The target is a NIPSNAP domain-containing protein from an Actinomycetota bacterium.

Target sequence: MGKRVFVNYYFRVKFGQGVKASKYFEEIKAEALKLGISDVHMGTVEIGSNALSTYFSLIFEDADAFGRQWGGGSEYQVKSADWKALFKRISEEPSQVYERVGADLIYEQ

Starting minibinder sequence: SDDDEDAEILERAEENPGVQVHVEFNDPDDIDAEIVRRAARLIEKMPDGGVLADAKRQLEEKLAEMLQ

Predicted structure:
């Protein structure tokens, strides 16, 4: 019916920091769901150019939901202070636990 | 089981060459330990040739890089 939209973030968890990383990602997931994102998935890229990265997917039920809540890609500013704070938090924890290594915007076929 | 999960991952990779395979965490309490354990299992099961040869080489390189 509606085709989902995925905003994927990719992180390299520093070896030895997996417990802290797990805890931090669960906190970010809780914040995203509180902001009204339809679902959040976390896991590993097992095959492909980003192999062994941890991924964090923000899942929107369709393009209309994505447009209402997000406002587009890097060319467009995040439209609410709450979303801006979430992305700042994701970016500010790259130091000793993980580093962000990429991001994708994917429209479900 | 681990073997069933690994087979599914490799089947998806074979069916869709060049596409990333994302695998959701089941119940991780230590993300880097889960990453290393699963990668080692997959490498053991992957053939050196065929459609997955590049994927295996990439996985081996990334695992070695992670463990440095």
């Amino acid at each position: 019916m509606g085709k989902r939209v995925f905003v994927n973030y990719y992180f390299r968890v520093k070896f030895g920091q997996g417990v802290k990383a797990s805890k931090y990602f669960e906190e970010i997931k809780a914040e995203a769901l509180k902001l009204g994102i339809s679902d959040v998935h976390m896991g590993t890229v097992e095959i492909g150019s980003n192999a062994l990265s941890t991924y964090f997917s923000l899942i929107f039920e369709d393009a209309d939901a994505f447009g209402r809540q997000w406002g587009g890609g890097s060319e467009y500013q995040v439209k609410s202070a709450d979303w801006k704070a979430l992305f700042k938090r994701i970016s500010e924890e790259p130091s000793q636990v993980y580093e962000r290594v990429g991001a994708d915007l994917i429209y479900e076929q | 089981s681990d073997d069933d999960e690994d087979a599914e991952i490799l089947e998806r990779a074979e069916e869709n060459p060049g596409v990333q395979v994302h695998v959701e965490f089941n119940d991780p309490d230590d993300i880097d330990a889960e990453i290393v354990r699963r990668a080692a299992r997959l490498i053991e099961k992957m053939p050196d040739g065929g459609v997955l040869a590049d994927a295996k080489r990439q996985l081996e390189e990334k695992l070695a890089e992670m463990l440095q």

Binding was never measured, and every structure and effect described here came from a model that predicts structures.

## Mutant 1: I9Y/D30V/I35Y

The predicted effect of I9Y/D30V/I35Y on the starting design was strongly negative. Binder Ile9 had rested against target Glu46, Asp30 against target Gly18 and Val19, and Ile35 against target Thr44 and Leu52. The mutant could not be placed reliably on the target. A tyrosine may have been too bulky for either isoleucine site, but no single substitution could be blamed. The starting sequence remained the working design.

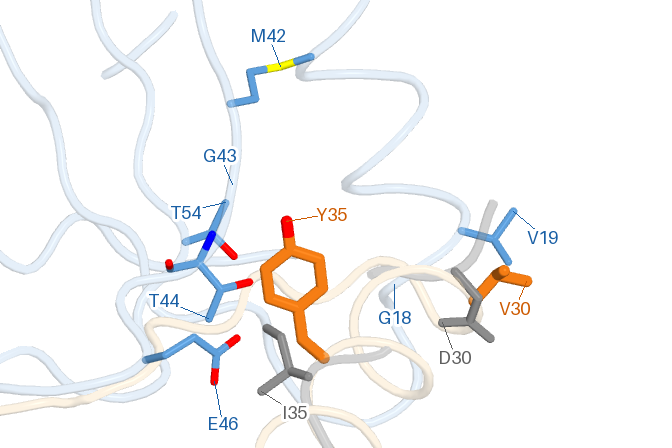
I35Y and D30V overlaid on the earlier pose, with old side chains in gray, new ones in orange, and target residues including Gly18, Val19 and Thr44 in blue. Here and below, any dashes link polar atoms that lie close in one sampled model; a bond that most other predictions lack is treated as absent in the text.

## Mutant 2: I31T/Q58K/L67Y

I31T/Q58K/L67Y was predicted to weaken binding greatly and was dropped. Binder Ile31 had nestled against target Ala21, Ser22 and Phe25, Leu67 had touched target Phe15, and Gln58 had only grazed target Gly48 and Ser49. No dependable complex emerged. A smaller, more polar threonine plausibly suited the Phe25 patch poorly, though it was not tested alone.

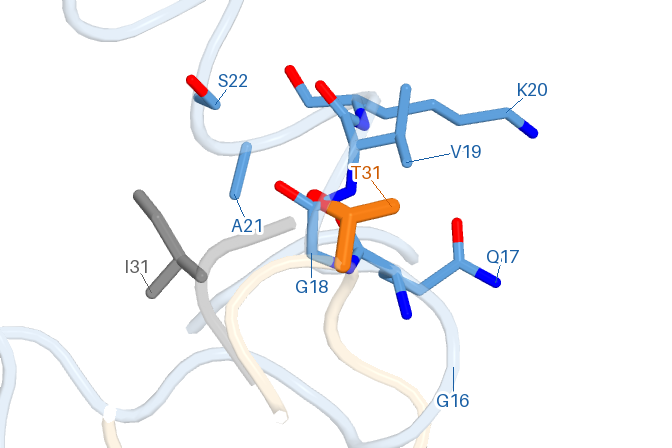
I31T superimposed on the earlier pose, near target Gly18, Ala21 and Ser22.

## Mutant 3: M66R

Predicted affinity was lower with M66R, so the methionine stayed. From the binder's third helix, Met66 had leaned on target Phe15, whereas arginine hydrogen-bonded to the backbone of target Leu52. Binder Asp32 also lost its contact with Phe15 and its hydrogen bonds to the target backbone at Gly16 and Gln17. The new polar bond apparently did not repay the looser hold on this loop.

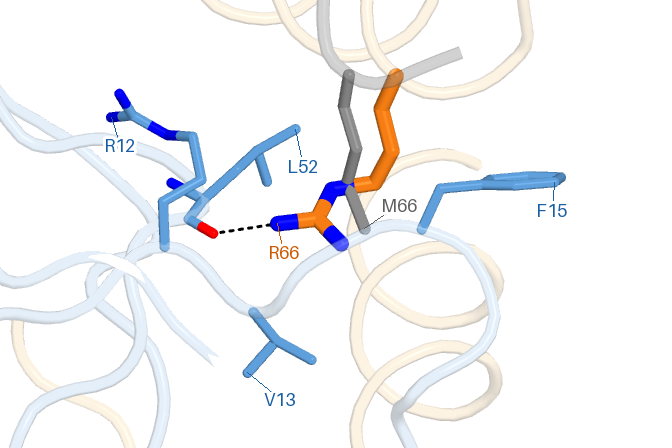
M66R with target Arg12, Val13, Phe15 and Leu52.

## Mutant 4: D29N/L42R/L59Y

D29N/L42R/L59Y came out far behind in the prediction and was discarded. Binder position 29 stayed peripheral. Arg42 turned a packing contact with target Glu46 into a salt bridge, and Tyr59 kept the leucine's contact with target Leu52 while reaching Ile47 and hydrogen-bonding to Glu46. Binder Gln20, however, let go of target Asn50. That loss, or the cost of putting large polar groups in place of leucines, may have outweighed the new bonds.

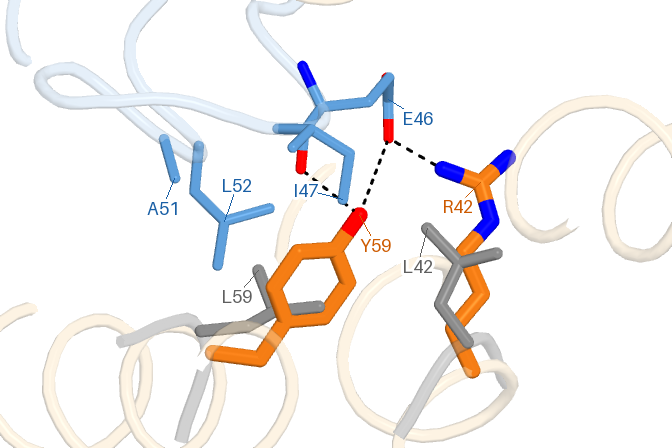
L59Y and L42R beside target Glu46, Ile47 and Leu52.

## Mutant 5: E24I

E24I was predicted to impair binding severely and was not kept. Glu24, in the binder's strand, had lain against target His41 while its backbone hydrogen-bonded to target Tyr55. Isoleucine preserved the His41 contact but not the bond. Since the binder also gained contacts elsewhere, these changes did not readily explain so large a penalty.

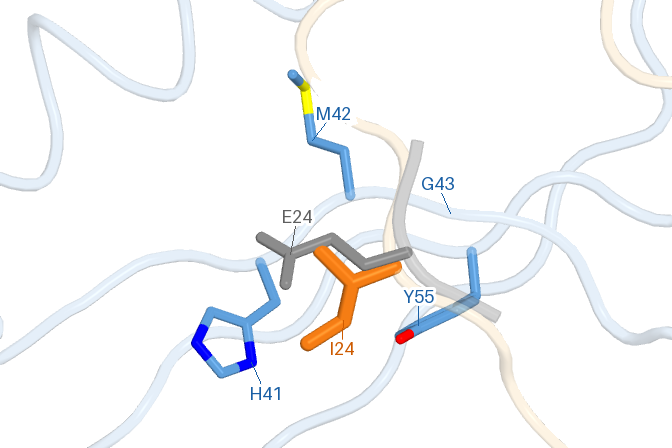
E24I with target His41, Met42, Gly43 and Tyr55.

## Mutant 6: K62F

With K62F, predicted affinity was much lower, and the working design stood. Phenylalanine touched target Ala51 and Leu52, just as lysine had. The difference appeared at binder Gln20, which left target Asn50 for Tyr10, Gly48 and Ser49. A rigid aromatic ring may have disturbed the fit around this target loop.

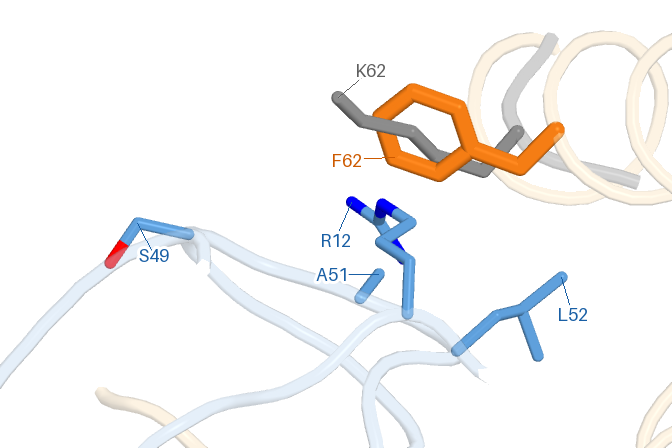
K62F near target Arg12, Ser49, Ala51 and Leu52.

## Mutant 7: A39L

A39L had a strongly negative predicted effect and was set aside. Ala39, in the binder's second helix, had sat directly against target Leu52, and the leucine mutant gave no trustworthy binding arrangement. The likely reading was that this spot had room for a methyl group and little more, even from another hydrophobic residue.

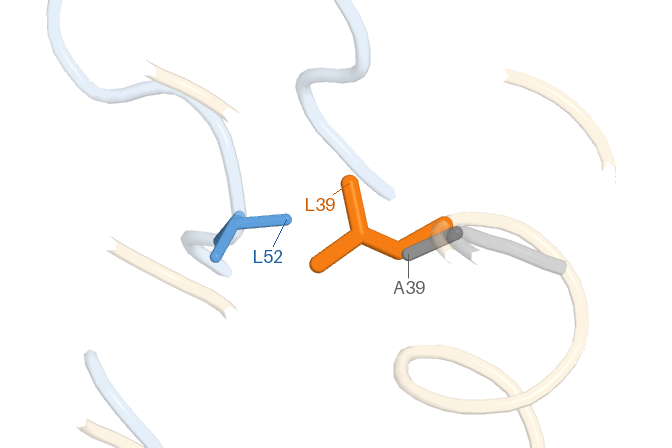
A39L and target Leu52.

## Mutant 8: Q20E/H22K/D32S

Q20E/H22K/D32S was predicted to improve binding and became the working design. Binder Glu20 still touched target Val45 and hydrogen-bonded to Asn50, though it lost the packing and backbone bond there. Lys22 retained the histidine's hydrogen bond to target Tyr10 and contact with Tyr55, and added packing against Tyr10 and Val45, as a long, flexible chain can.

Binder Ser32 kept the contact with target Phe15 and the bond to the Gly18 backbone, giving up those to Gly16 and Gln17. The backbones of binder Asp29 and Ile31 gained hydrogen bonds to target Ser22. The benefit could not be assigned to any one substitution.

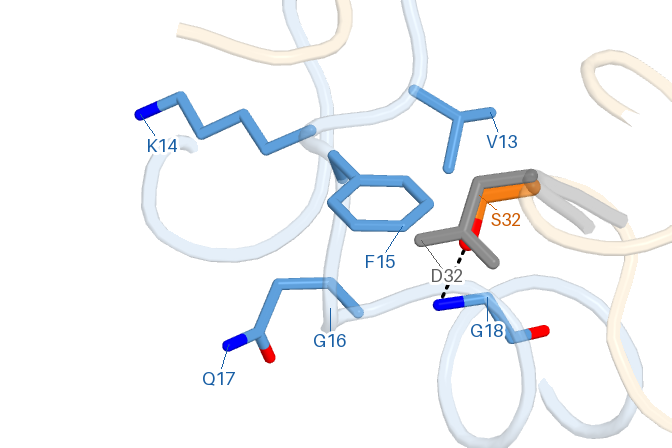
D32S alongside the target stretch from Val13 to Gly18.

## Mutant 9: E24P

E24P left predicted affinity about unchanged and was not adopted. Proline gave up the glutamate's contact with target His41 and its backbone bond to target Tyr55, and merely brushed the surface. Those interactions therefore looked dispensable here. Loss of the Tyr55 bond alone was thus a doubtful explanation for E24I, although that mutant had a different parent.

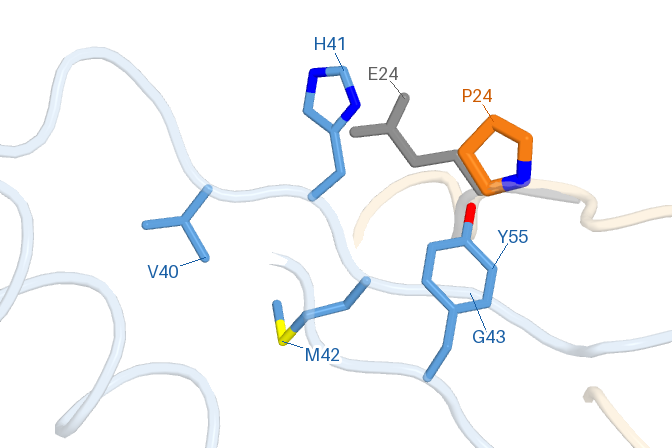
E24P near target His41, Met42, Gly43 and Tyr55.

## Mutant 10: E24Q/D30G/A55E

The prediction put E24Q/D30G/A55E far behind the working design, and it was dropped. Binder Glu24 had contacted target His41 and Tyr55, Asp30 had met target Gly18 and Val19, and Ala55 had just reached target Ile47. No credible complex remained to inspect. Glycine may have loosened the binder's loop, or glutamate may have sat badly near the nonpolar Ile47.

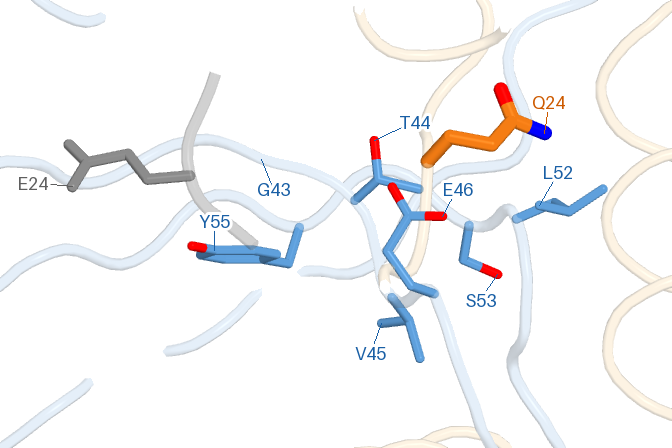
E24Q mapped onto the earlier pose, with target Gly43, Thr44, Val45 and Tyr55.

## Mutant 11: D30Y

D30Y was predicted to weaken binding, so Asp30 was retained. The aspartate had rested on target Gly18 and Val19 at the start of a helix, but tyrosine found no lasting partner. Backbone hydrogen bonds from binder Asp29 to target Ser22 and from Glu24 to target Tyr55 also disappeared. Despite some gains elsewhere, the large ring seemed to seat the binder's loop less well.

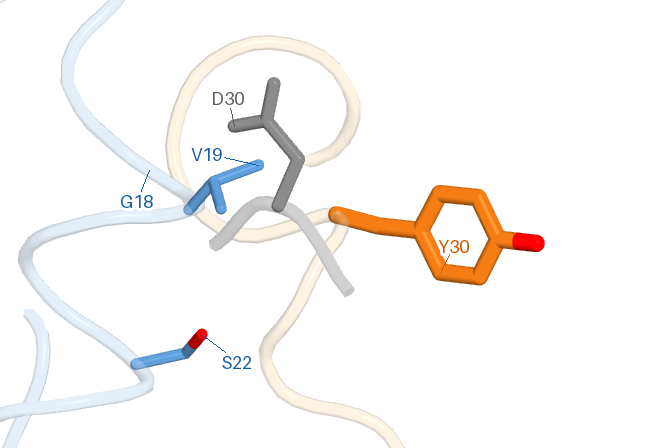
D30Y with target Gly18, Val19 and Ser22.

## Mutant 12: D30T/S32N/Q58T

For D30T/S32N/Q58T the predicted effect was negative, and none of the three was carried forward. Binder Thr30 lost hold of target Gly18 and Val19. Asn32 bonded to the target backbone at Gly16 and Gly18 but left Phe15, while position 58 remained marginal. Binder Ile31 also lost its backbone bonds to target Gly18 and Ser22. As with D30Y, replacing Asp30 coincided with a poorer fit here, though Asn32 may have contributed.

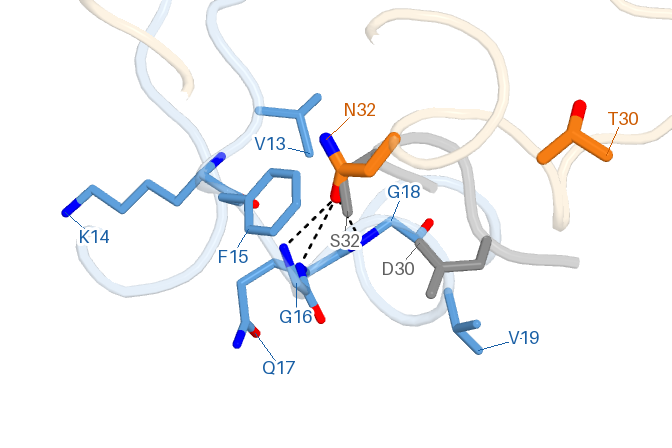
S32N and D30T beside target Phe15, Gly16, Gly18 and Val19.

## Mutant 13: K22R

K22R came out about level in the prediction, and the lysine stayed. Arginine reproduced the hydrogen bond to target Tyr10 and the packing against Tyr10, Val45 and Tyr55. Both side chains offer a long aliphatic stem ending in a charged hydrogen-bond donor, which probably made them interchangeable.

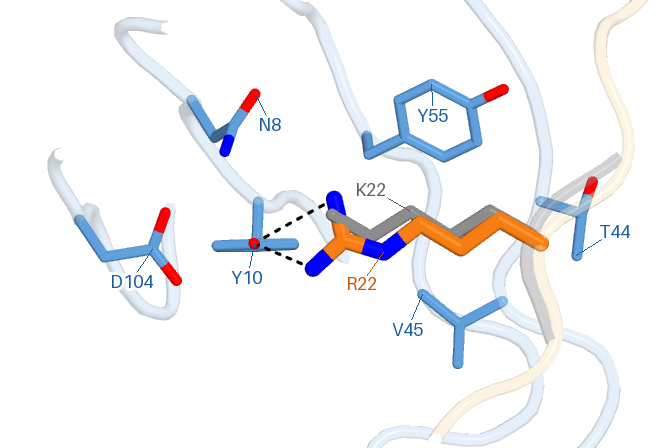
K22R among target Tyr10, Val45 and Tyr55.

## Mutant 14: K62I

The predicted effect of K62I was roughly neutral, and the working design did not change. Isoleucine maintained the lysine's contacts with target Ala51 and Leu52. Binder Glu20 gained interactions with the target loop from Gly48 to Asn50, while Ser32 lost its bond to target Gly18 and Leu63 its contact with Leu52. The charge at position 62 seemed unnecessary, suggesting that size or shape had been the trouble with phenylalanine in the earlier background.

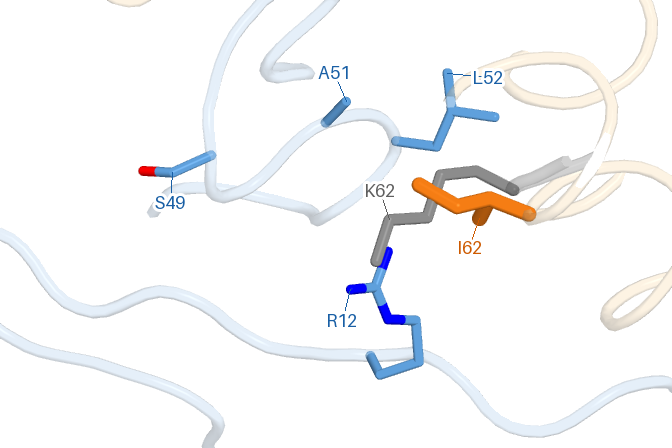
K62I with target Arg12, Ser49, Ala51 and Leu52.

## Mutant 15: M46R

Predicted affinity fell far lower with M46R, which was rejected. Met46, in a binder loop, had made only glancing contact with target Ile47, yet the mutant had no well-defined placement. So slight a contact did not explain the result. The methionine may have supported the binder's own fold, or a charge may have been unwelcome beside Ile47.

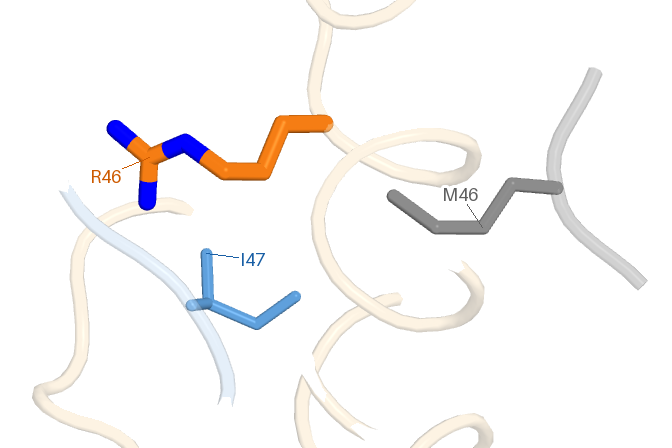
M46R overlaid on the earlier pose, next to target Ile47.

## Mutant 16: S32H

S32H was predicted to strengthen binding and was taken into the working design. Serine had touched target Phe15 and hydrogen-bonded to the Gly18 backbone. Histidine gave up that bond and lay against both Val13 and Phe15 of the target. Binder Val36 and Leu67 came away from Phe15, and Met66 replaced Leu63 against target Leu52. Covering the nonpolar patch with a ring appeared to be worth more than the lost interactions.

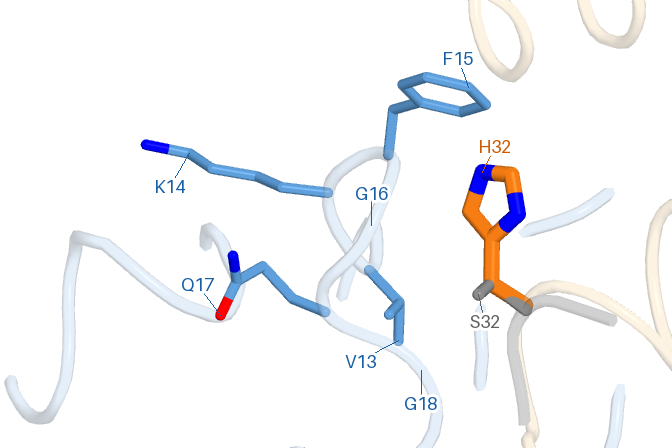
S32H beside target Val13, Phe15 and Gly18.

## Mutant 17: I31D

I31D was predicted to impair binding sharply and went no further. Binder Ile31 had pressed against target Ser22 and Phe25, with its backbone bonded to Gly18 and Ser22. The mutant could not be positioned with any certainty. Burying a carboxylate against an aromatic ring is costly, and a need for a hydrophobic residue here would also fit the earlier mutant containing I31T.

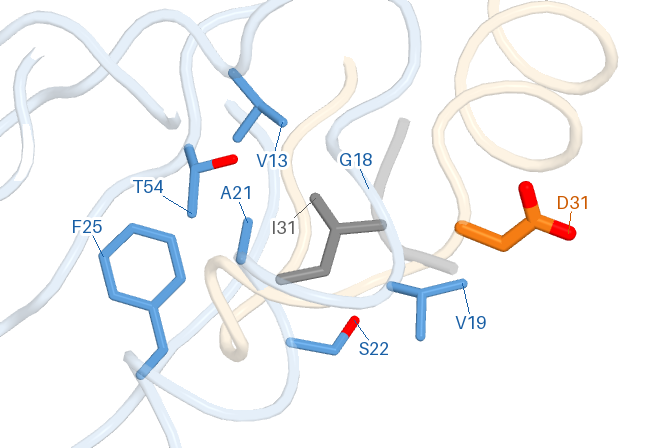
I31D superimposed on the earlier pose, with target Gly18, Ala21, Ser22 and Phe25.

## Mutant 18: K22H/V23F/H32A

K22H/V23F/H32A finished far behind in the prediction and was not kept. Binder His22 still touched target Tyr10, Val45 and Tyr55 but lacked the hydrogen bond to Tyr10. Phe23 preserved the valine's backbone pairing with target Thr44 and contact with Glu46. Ala32 reached target Phe15 but not Val13, and the packing shifts that had accompanied S32H reversed. Removing the His32 ring probably contributed, but its share could not be separated from the others.

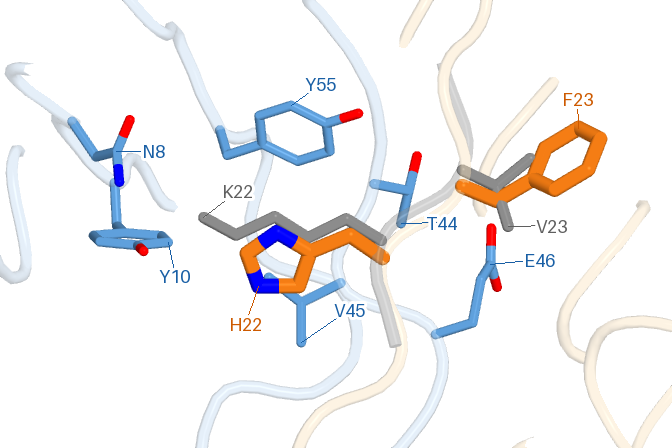
K22H and V23F with target Tyr10, Thr44, Val45, Glu46 and Tyr55.

## The resulting design

The best design was mutant 16, which carried Q20E/H22K/D32H relative to the start. It came out far ahead of the starting design in the prediction, with a confidently modelled interface.

Final sequence: SDDDEDAEILERAEENPGVEVKVEFNDPDDIHAEIVRRAARLIEKMPDGGVLADAKRQLEEKLAEMLQ

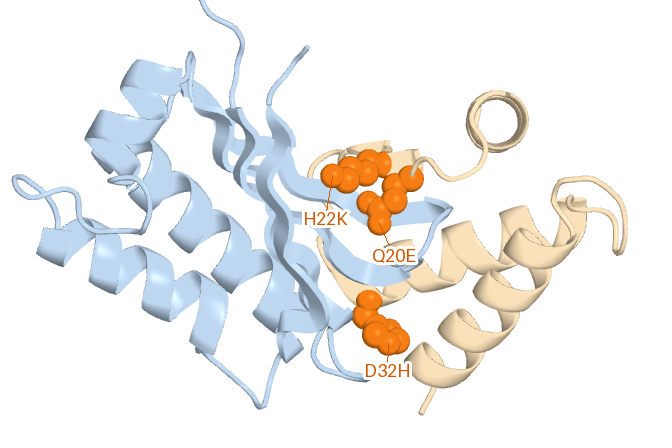
The whole final complex, with the target in pale blue, the binder in pale orange and the side chains changed by Q20E/H22K/D32H as orange spheres.

## What the predictions favored

The modelled interface rested on backbone pairing of binder Val21, Val23 and Phe25 with the target strand from Met42 to Ile47. Alongside it, binder Glu20 hydrogen-bonded to target Asn50, and position 22 was equally well served by lysine or arginine, long donors that lay across target Tyr10, Val45 and Tyr55.

Around the start of the binder's second helix, the predictions favored aspartate at 30 against target Gly18 and Val19, hydrophobic isoleucine at 31 against target Phe25, and histidine at 32 over target Val13 and Phe15. Near target Leu52, they preferred a small alanine at binder position 39 and an uncharged methionine at 66, while position 62 accepted lysine or isoleucine.

The clearest things to avoid in the binder were added bulk at 39, aromatic rings at 30 and 62, aspartate at 31, arginine at 46 or 66, and isoleucine at 24, although proline was tolerated there. Larger or more polar replacements at 9, 23, 35, 42 and 59 were disfavored only in combinations, making that evidence weaker. Overall, the predictions favored close-fitting side chains on the target's nonpolar patches, and an added hydrogen bond or salt bridge did not guarantee higher predicted affinity.